# Side-chain swaps in a minibinder against glutaredoxin

Target, glutaredoxin: MEPVPVTIYTRSWCPYCQRALALLQRRGIGYRELSLDDGPAVREEMIARSGRRTVPQVFIGDHHVGGSDDLAAIERSGELDRLLAEHAQPANQPTP

Starting minibinder: SRLVRRYIRLFLRLAEKFGMSREDRELFLRAFRRMISRQDFRSEEEVERFLRDFRRAFRLFAKEIGIEFNEELMREFFREFVESWRNR

The predicted pose of the binder on its target:
Amino acid sequence: MEPVPVTIYTRSWCPYCQRALALLQRRGIGYRELSLDDGPAVREEMIARSGRRTVPQVFIGDHHVGGSDDLAAIERSGELDRLLAEHAQPANQPTP
Amino acid sequence: SRLVRRYIRLFLRLAEKFGMSREDRELFLRAFRRMISRQDFRSEEEVERFLRDFRRAFRLFAKEIGIEFNEELMREFFREFVESWRNR
Repeated sequence: MEPVPVTIYTRSWCPYCQRALALLQRRGIGYRELSLDDGPAVREEMIARSGRRTVPQVFIGDHHVGGSDDLAAIERSGELDRLLAEHAQPANQPTP
Repeated sequence: SRLVRRYIRLFLRLAEKFGMSREDRELFLRAFRRMISRQDFRSEEEVERFLRDFRRAFRLFAKEIGIEFNEELMREFFREFVESWRNR
């Protein structure tokens, strides 16, 4: 099992992207940021994975969380913690 | 820094004059703060490019939250921003 990689697609001048990043940072959650400003390949990857054309888009492993509001909703519900635990490092971690 | 804090105050005044709610002002401020903190303006041309990008983003945000874009307020903001940079 891969380490739990939160991936977030962003762009410059994106308030909702910054809100999503702030949530991840406040919770101490590691993430990989992929900026659409880096080129069309990043944009096409986001669309292929999410079916969405807007930023931000958040993934936990291959699980598509959605945008900023979707991330906030699963944080409030406790689903974020469950998804992170499911994608945690192998070895000494329970798996579903 | 002192200059970044001044630019943030100018932005907050602009957003207030546009009638943005506190929540919406704070949301856009996150983007503004990130972008302004990465700037080391070496010329007026760099300031103008930053402001053009800001204007585009702010206009889109205003449309998204249902606030009419006020050209006069934006022009005054540009003027004050440039003056602050010139008097740095």

All structures and binding effects described here are predicted by computation, and none has been measured in a laboratory.

## F54Y

The binder swap F54Y is expected to hurt badly compared with the starting design. F54, in helix 3, rests against target W13, and the tyrosine variant has no reliable placement on the target. Tyrosine adds only a hydroxyl, so the space beside the target's indole ring may be too tight or too nonpolar for it. The starting design remains the current lead.

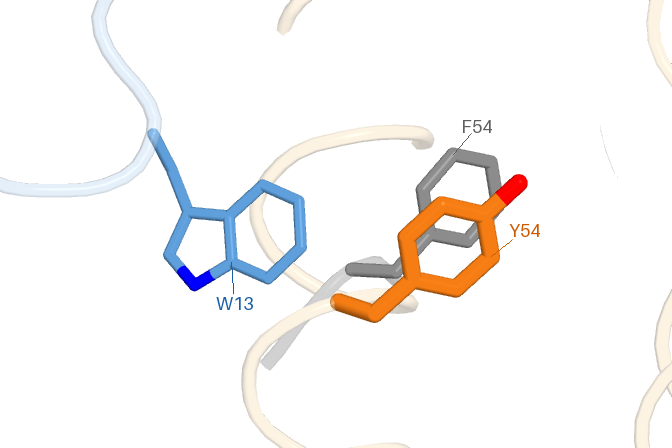
Binder swap F54Y beside target W13, with the old side chain in gray, the new one in orange and the target in blue. In every panel, a dashed line is a polar contact in that particular model; only those that persist from model to model count as bonds in the text.

## F28Y+R34V+E64I

A large loss is expected from F28Y+R34V+E64I. In the current lead, helix 2 sets F28 against target W13 and P15, while binder R34 hydrogen-bonds to target Q18 and forms a salt bridge with target E33. Binder E64, in helix 3, only grazes target Y16. Valine cannot supply the arginine's polar interactions, but the variant's binding geometry is uncertain and no swap can be singled out.

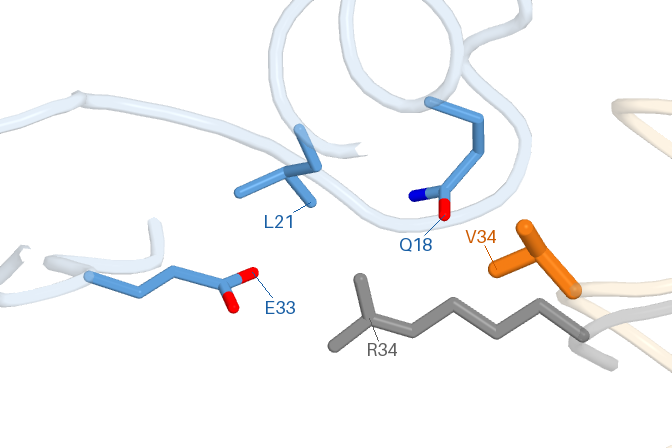
Binder swap R34V, overlaid on the earlier design's pose, with target Q18, L21 and E33.

## R30H+F32V+D53E

Together, R30H+F32V+D53E are expected to hurt severely. Binder R30 lies against target Q18, while binder F32 and D53 meet target W13 from helices 2 and 3 respectively. No dependable complex emerges after the swaps. Losing an aromatic neighbor of the tryptophan is a plausible cause, though the other changes may contribute.

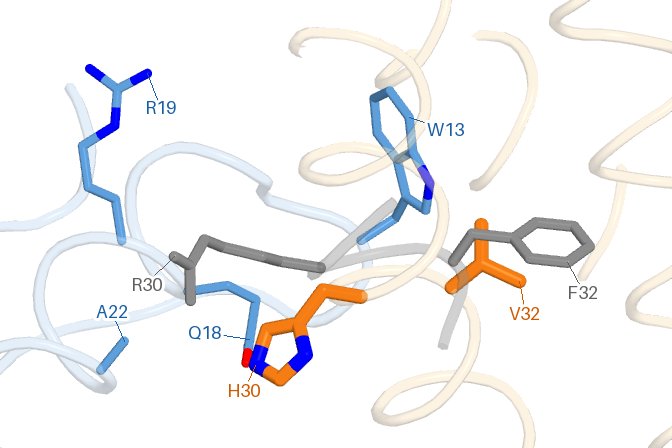
Binder swaps R30H+F32V with target W13, Q18, R19 and A22.

## L27Y+R34H+F50N

The variant L27Y+R34H+F50N is expected to do much worse than the current lead. Binder L27, in helix 2, spans target P15, Y16 and R19, and binder F50, in helix 3, touches target W13. The new contacts cannot be placed with confidence. Tyrosine may crowd its site, asparagine offers less nonpolar surface, and the shorter, mostly neutral histidine is unlikely to preserve the salt bridge to target E33.

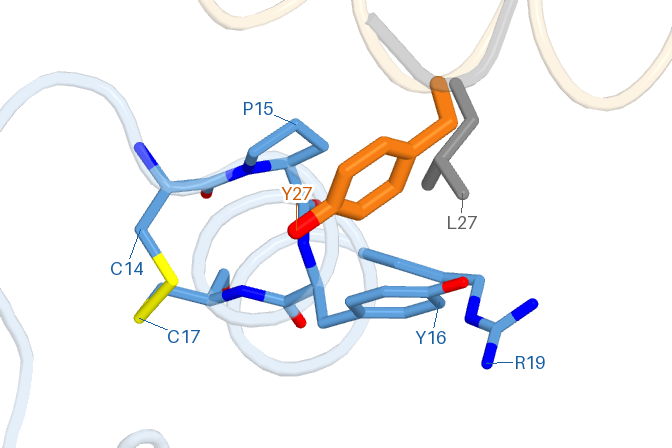
Binder swap L27Y, superimposed on the earlier design's pose, with target C14, P15, Y16, C17 and R19.

## F61W+A62L

The helix 3 pair F61W+A62L is expected to help, and this variant becomes the current lead. Where binder F61 meets only target P15, the larger W61 also reaches target Y16. Binder position 62 has no persistent target contact as either alanine or leucine.

Elsewhere, binder E64 gains a hydrogen bond to target Y16, while binder A31 loses target P15 and binder R34 loses both its packing and its hydrogen bond with target Q18. The broader aromatic surface may outweigh those losses, although an indirect contribution from L62 cannot be excluded.

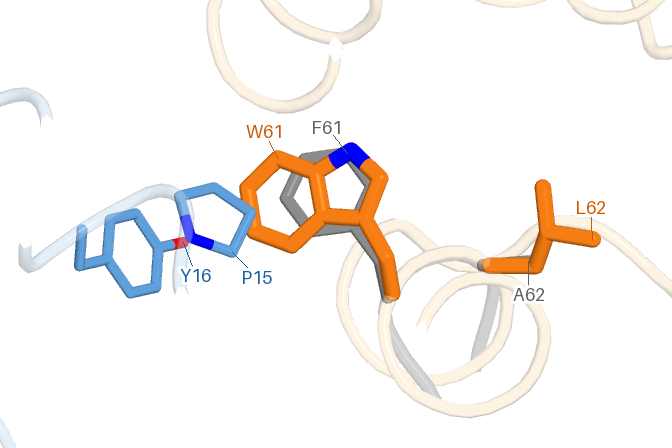
Binder swaps F61W+A62L with target P15 and Y16.

## F28M+R34L+F50M

Adding F28M+R34L+F50M is expected to hurt greatly. In the current lead, binder F28 touches target W13 and P15, binder F50 also meets that tryptophan, and binder R34 pairs with target E33. The variant finds no convincing position on the target. All the replacements are hydrophobic, which suggests that nonpolar character alone cannot stand in for the flat rings, the positive charge, or both.

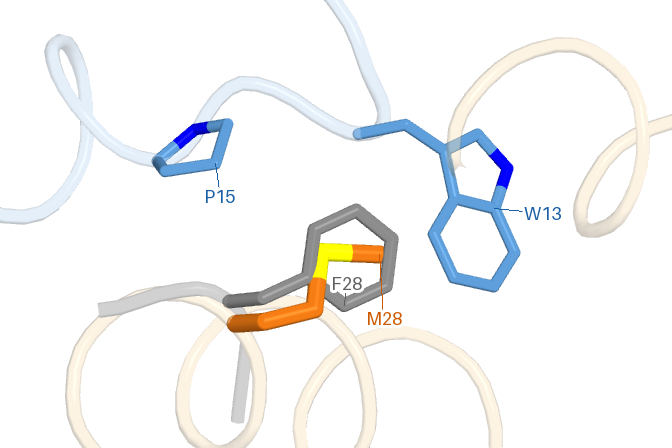
Binder swap F28M, laid over the earlier design's pose, with target W13 and P15.

## M35E

On its own, M35E in helix 2 is expected to help, and it joins F61W+A62L in the current lead. Binder M35 lies against the target loop residues S12 and W13. Glutamate keeps that packing and adds a hydrogen bond to the backbone of W13. Binder A31 also regains target P15, and binder R34 again leans on target Q18.

A carboxylate is a good acceptor for an exposed backbone NH. Glutamate probably suits this loop because it offers that group on a side chain long enough to preserve the packing.

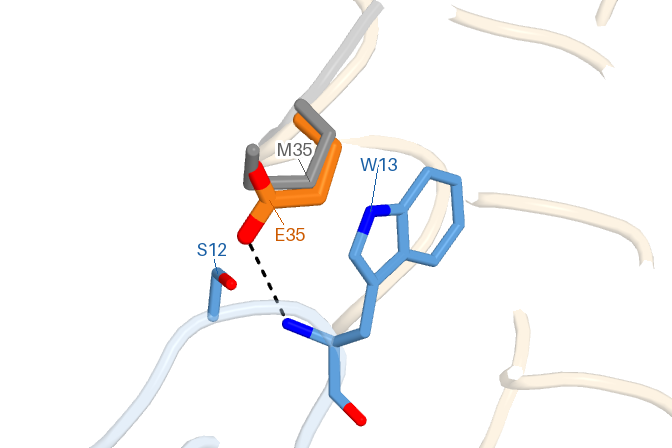
Binder swap M35E with target S12 and W13.

## E35Q+F54Y

E35Q+F54Y is expected to hurt considerably. Binder Q35 still touches target S12 and W13 but lacks the backbone hydrogen bond. Binder Y54 stays against target W13, while binder F28 and D53 lose that residue and binder A31 loses target P15.

Binder W61 gains a hydrogen bond to the target W13 backbone and contact with target C14, apparently without making up the difference. Since F54Y is unfavorable alone in the starting design, the loss cannot be assigned simply to glutamine.

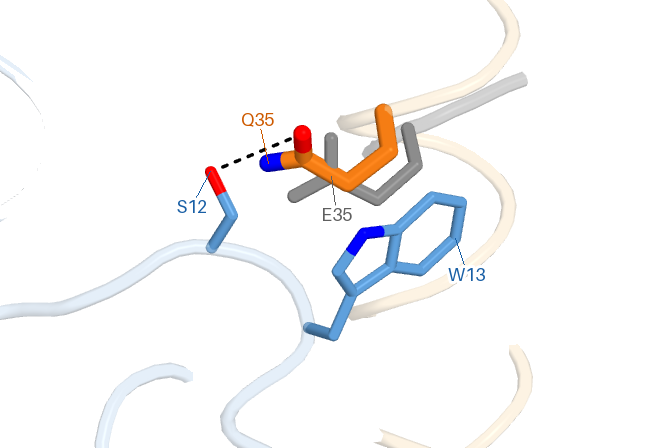
Binder swap E35Q with target S12 and W13.

## E35N+I36V+W61F

Substantial harm is expected from E35N+I36V+W61F. Binder N35 keeps its packing against target W13 but loses target S12 and the backbone hydrogen bond. Returning binder position 61 to phenylalanine retains target P15 and gives up Y16. Binder position 36 has no lasting target contact before or after, so the other swaps are the likelier causes.

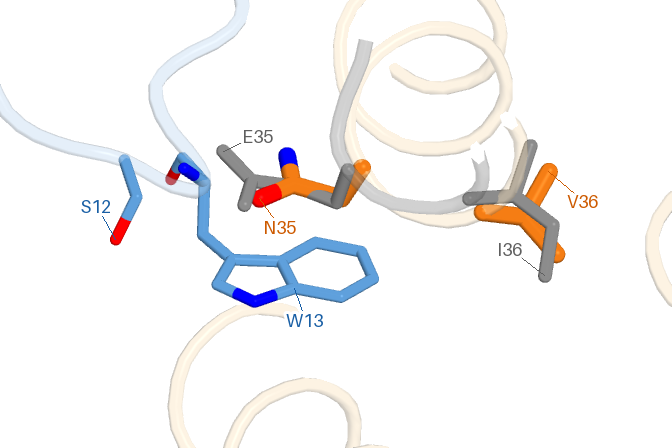
Binder swaps E35N+I36V with target S12 and W13.

## F28V+E35R+A57S

The combination F28V+E35R+A57S is expected to hurt sharply, and it yields no trustworthy complex. Valine removes the binder ring that meets target W13 and P15. Arginine replaces the acceptor facing the target backbone with a bulky, positive donor, and serine puts a hydroxyl where binder A57, in helix 3, touches target W13. Any of these could disturb the fit.

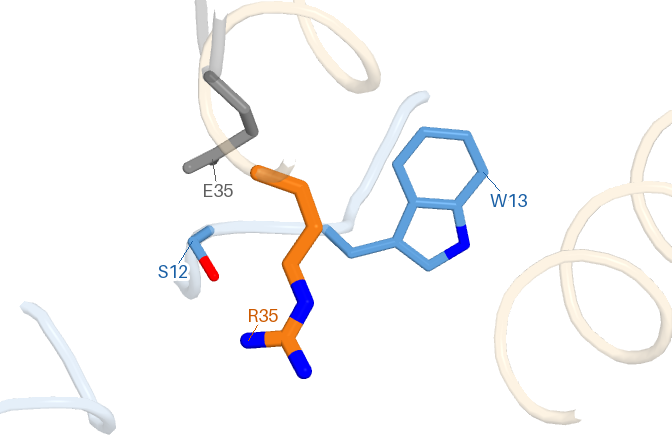
Binder swap E35R with target S12 and W13.

## E35L

The single swap E35L is expected to hurt badly. Leucine still covers target S12 and W13, but its side chain cannot form a hydrogen bond. Contact also lapses between binder A31 and target P15, and between binder R34 and target Q18. Packing alone therefore seems unable to match what glutamate offers this loop.

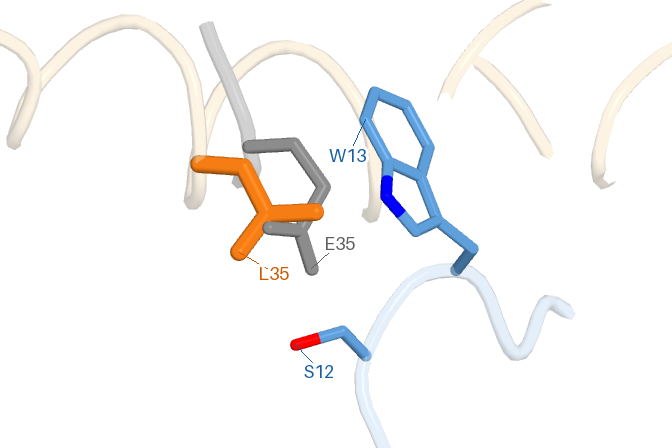
Binder swap E35L with target S12 and W13.

## E35D

Shortening the side chain with E35D is expected to carry a heavy cost. Aspartate retains the negative charge, the packing against target W13 and the hydrogen bond to its backbone, but no longer touches target S12. Taken with E35L, this suggests that binder position 35 needs both reach and an acceptor.

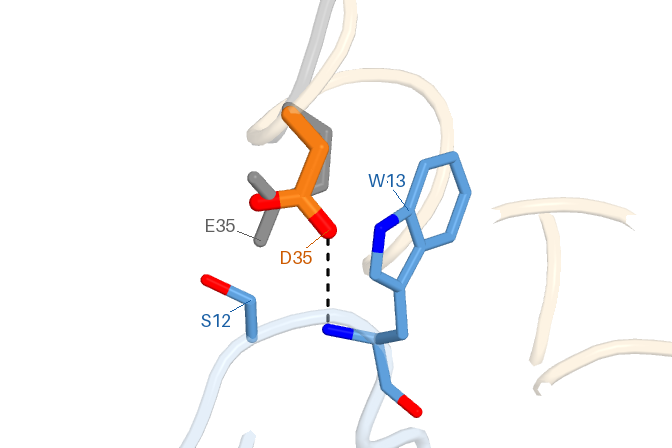
Binder swap E35D with target S12 and W13.

## L27E+R34N

L27E+R34N is expected to hurt a great deal. In the current lead, binder L27 rests on target R19, whereas E27 forms a salt bridge with it and touches target P15. Binder N34 keeps the contact with target Q18 but loses the arginine's salt bridge to target E33. The new charge pair may be a poor trade for the old one, or a carboxylate may be costly beside the nonpolar proline.

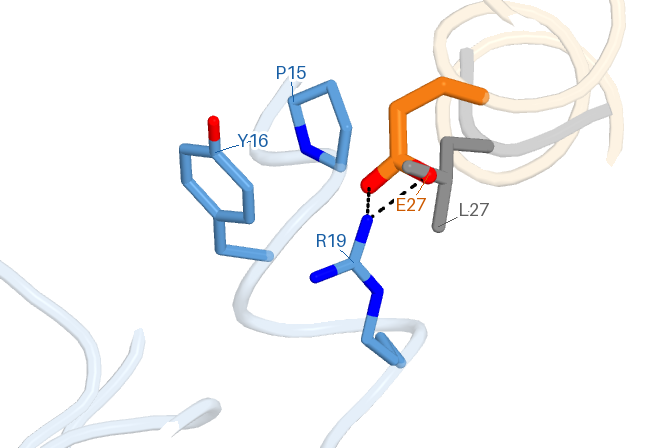
Binder swap L27E with target P15, Y16 and R19.

## F28N+D53F+E64D

A steep decline is expected with F28N+D53F+E64D. Beforehand, binder F28 meets target W13 and P15, binder D53 touches the same tryptophan, and binder E64 only brushes target Y16. The variant's placement is too uncertain to describe. Exchanging the ring at position 28 for a small polar amide is a reasonable suspect, though it is not tested alone.

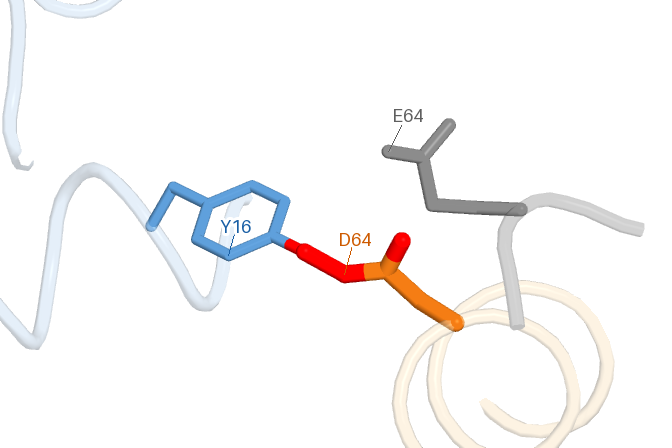
Binder swap E64D with target Y16.

## F32V

By itself, F32V is expected to hurt severely. Valine still touches target W13, but binder F28 loses target P15, binder R34 loses target Q18, and binder D53 loses target W13. The phenylalanine may support the arrangement of its neighbors, which the smaller valine, also less suited to a helix, cannot maintain.

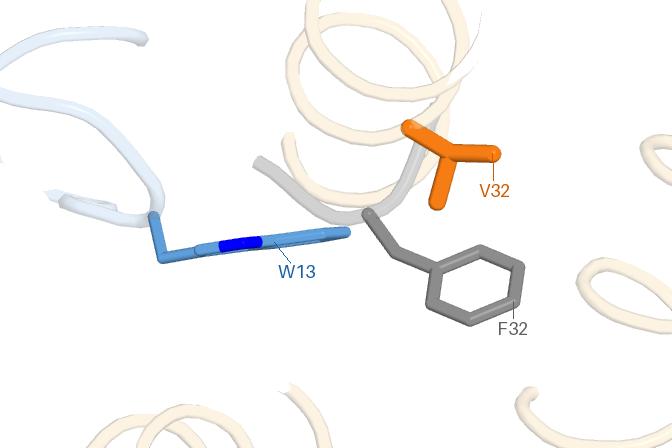
Binder swap F32V with target W13.

## L29A+R30L+D53P

The swaps L29A+R30L+D53P are expected to help, and all pass into the current lead. Binder position 29 has no consistent target contact in either form. Binder L30 lies against target Q18 as the arginine does, while binder P53 only skims target W13, where the aspartate packs. These contacts do not explain the gain, and proline usually strains a helix, so no individual swap earns the credit.

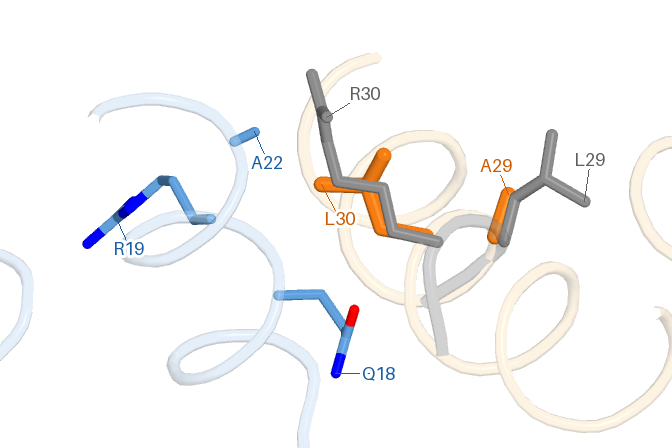
Binder swaps L29A+R30L with target Q18, R19 and A22.

## E35N+A57M+E64V

E35N+A57M+E64V is expected to hurt greatly, leaving the current lead unchanged. No reliable bound arrangement emerges. Asparagine may be too short to reproduce binder E35's hold on target S12 and W13, and methionine may crowd the place where binder A57 meets that tryptophan. Binder E64 has only a glancing contact with target Y16 to lose.

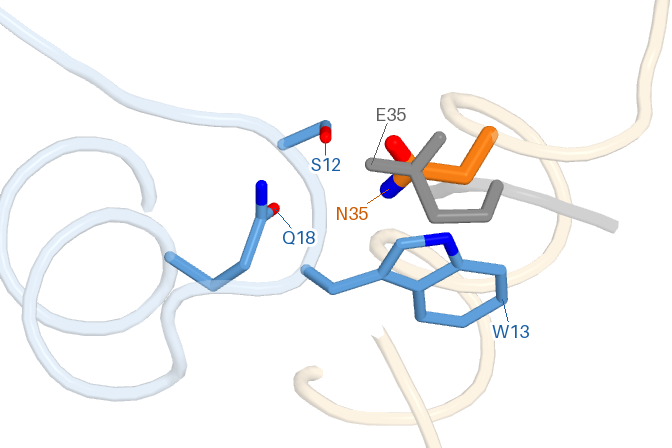
Binder swap E35N with target S12, W13 and Q18.

## L29A+R30L+M35E+D53P+F61W+A62L

The best design overall carries these swaps and is expected to bind far better than the starting minibinder, with a confidently modelled interface.

Final sequence: SRLVRRYIRLFLRLAEKFGMSREDRELFALAFRREISRQDFRSEEEVERFLRPFRRAFRLWLKEIGIEFNEELMREFFREFVESWRNR

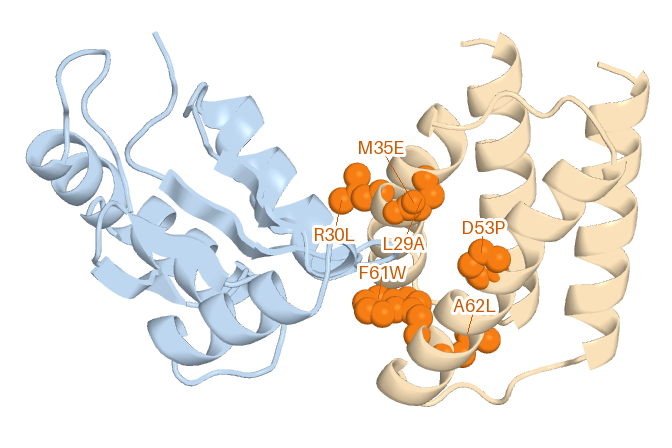
The whole final complex, with the target in pale blue, the binder in pale orange and the side chains that differ from the start as orange spheres.

## What glutaredoxin wants from a binder

The predictions favor a largely nonpolar cradle for target W13, built from binder F28, A31 and F32 in helix 2 and F50, F54 and A57 in helix 3. The case for phenylalanine is clearest at positions 32 and 54, where single swaps are expected to hurt badly. Evidence at 28, 50 and 57 comes from combined swaps, and A31 is never varied.

At the target's S12 and W13 loop, they favor glutamate at binder position 35, combining packing with a backbone hydrogen bond. Over target P15 and Y16, the preferred design places binder L27 and the broad ring of W61, which arrives together with L62. Binder R34 supplies a long, positive partner for target E33, and binder L30 shows that the contact with target Q18 need not be charged.

The predictions argue against shrinking binder F32 to valine, adding a hydroxyl to F54, or making E35 shorter or nonpolar. Every variant that replaces binder F28 or R34 is also expected to bind much worse, though always alongside other swaps.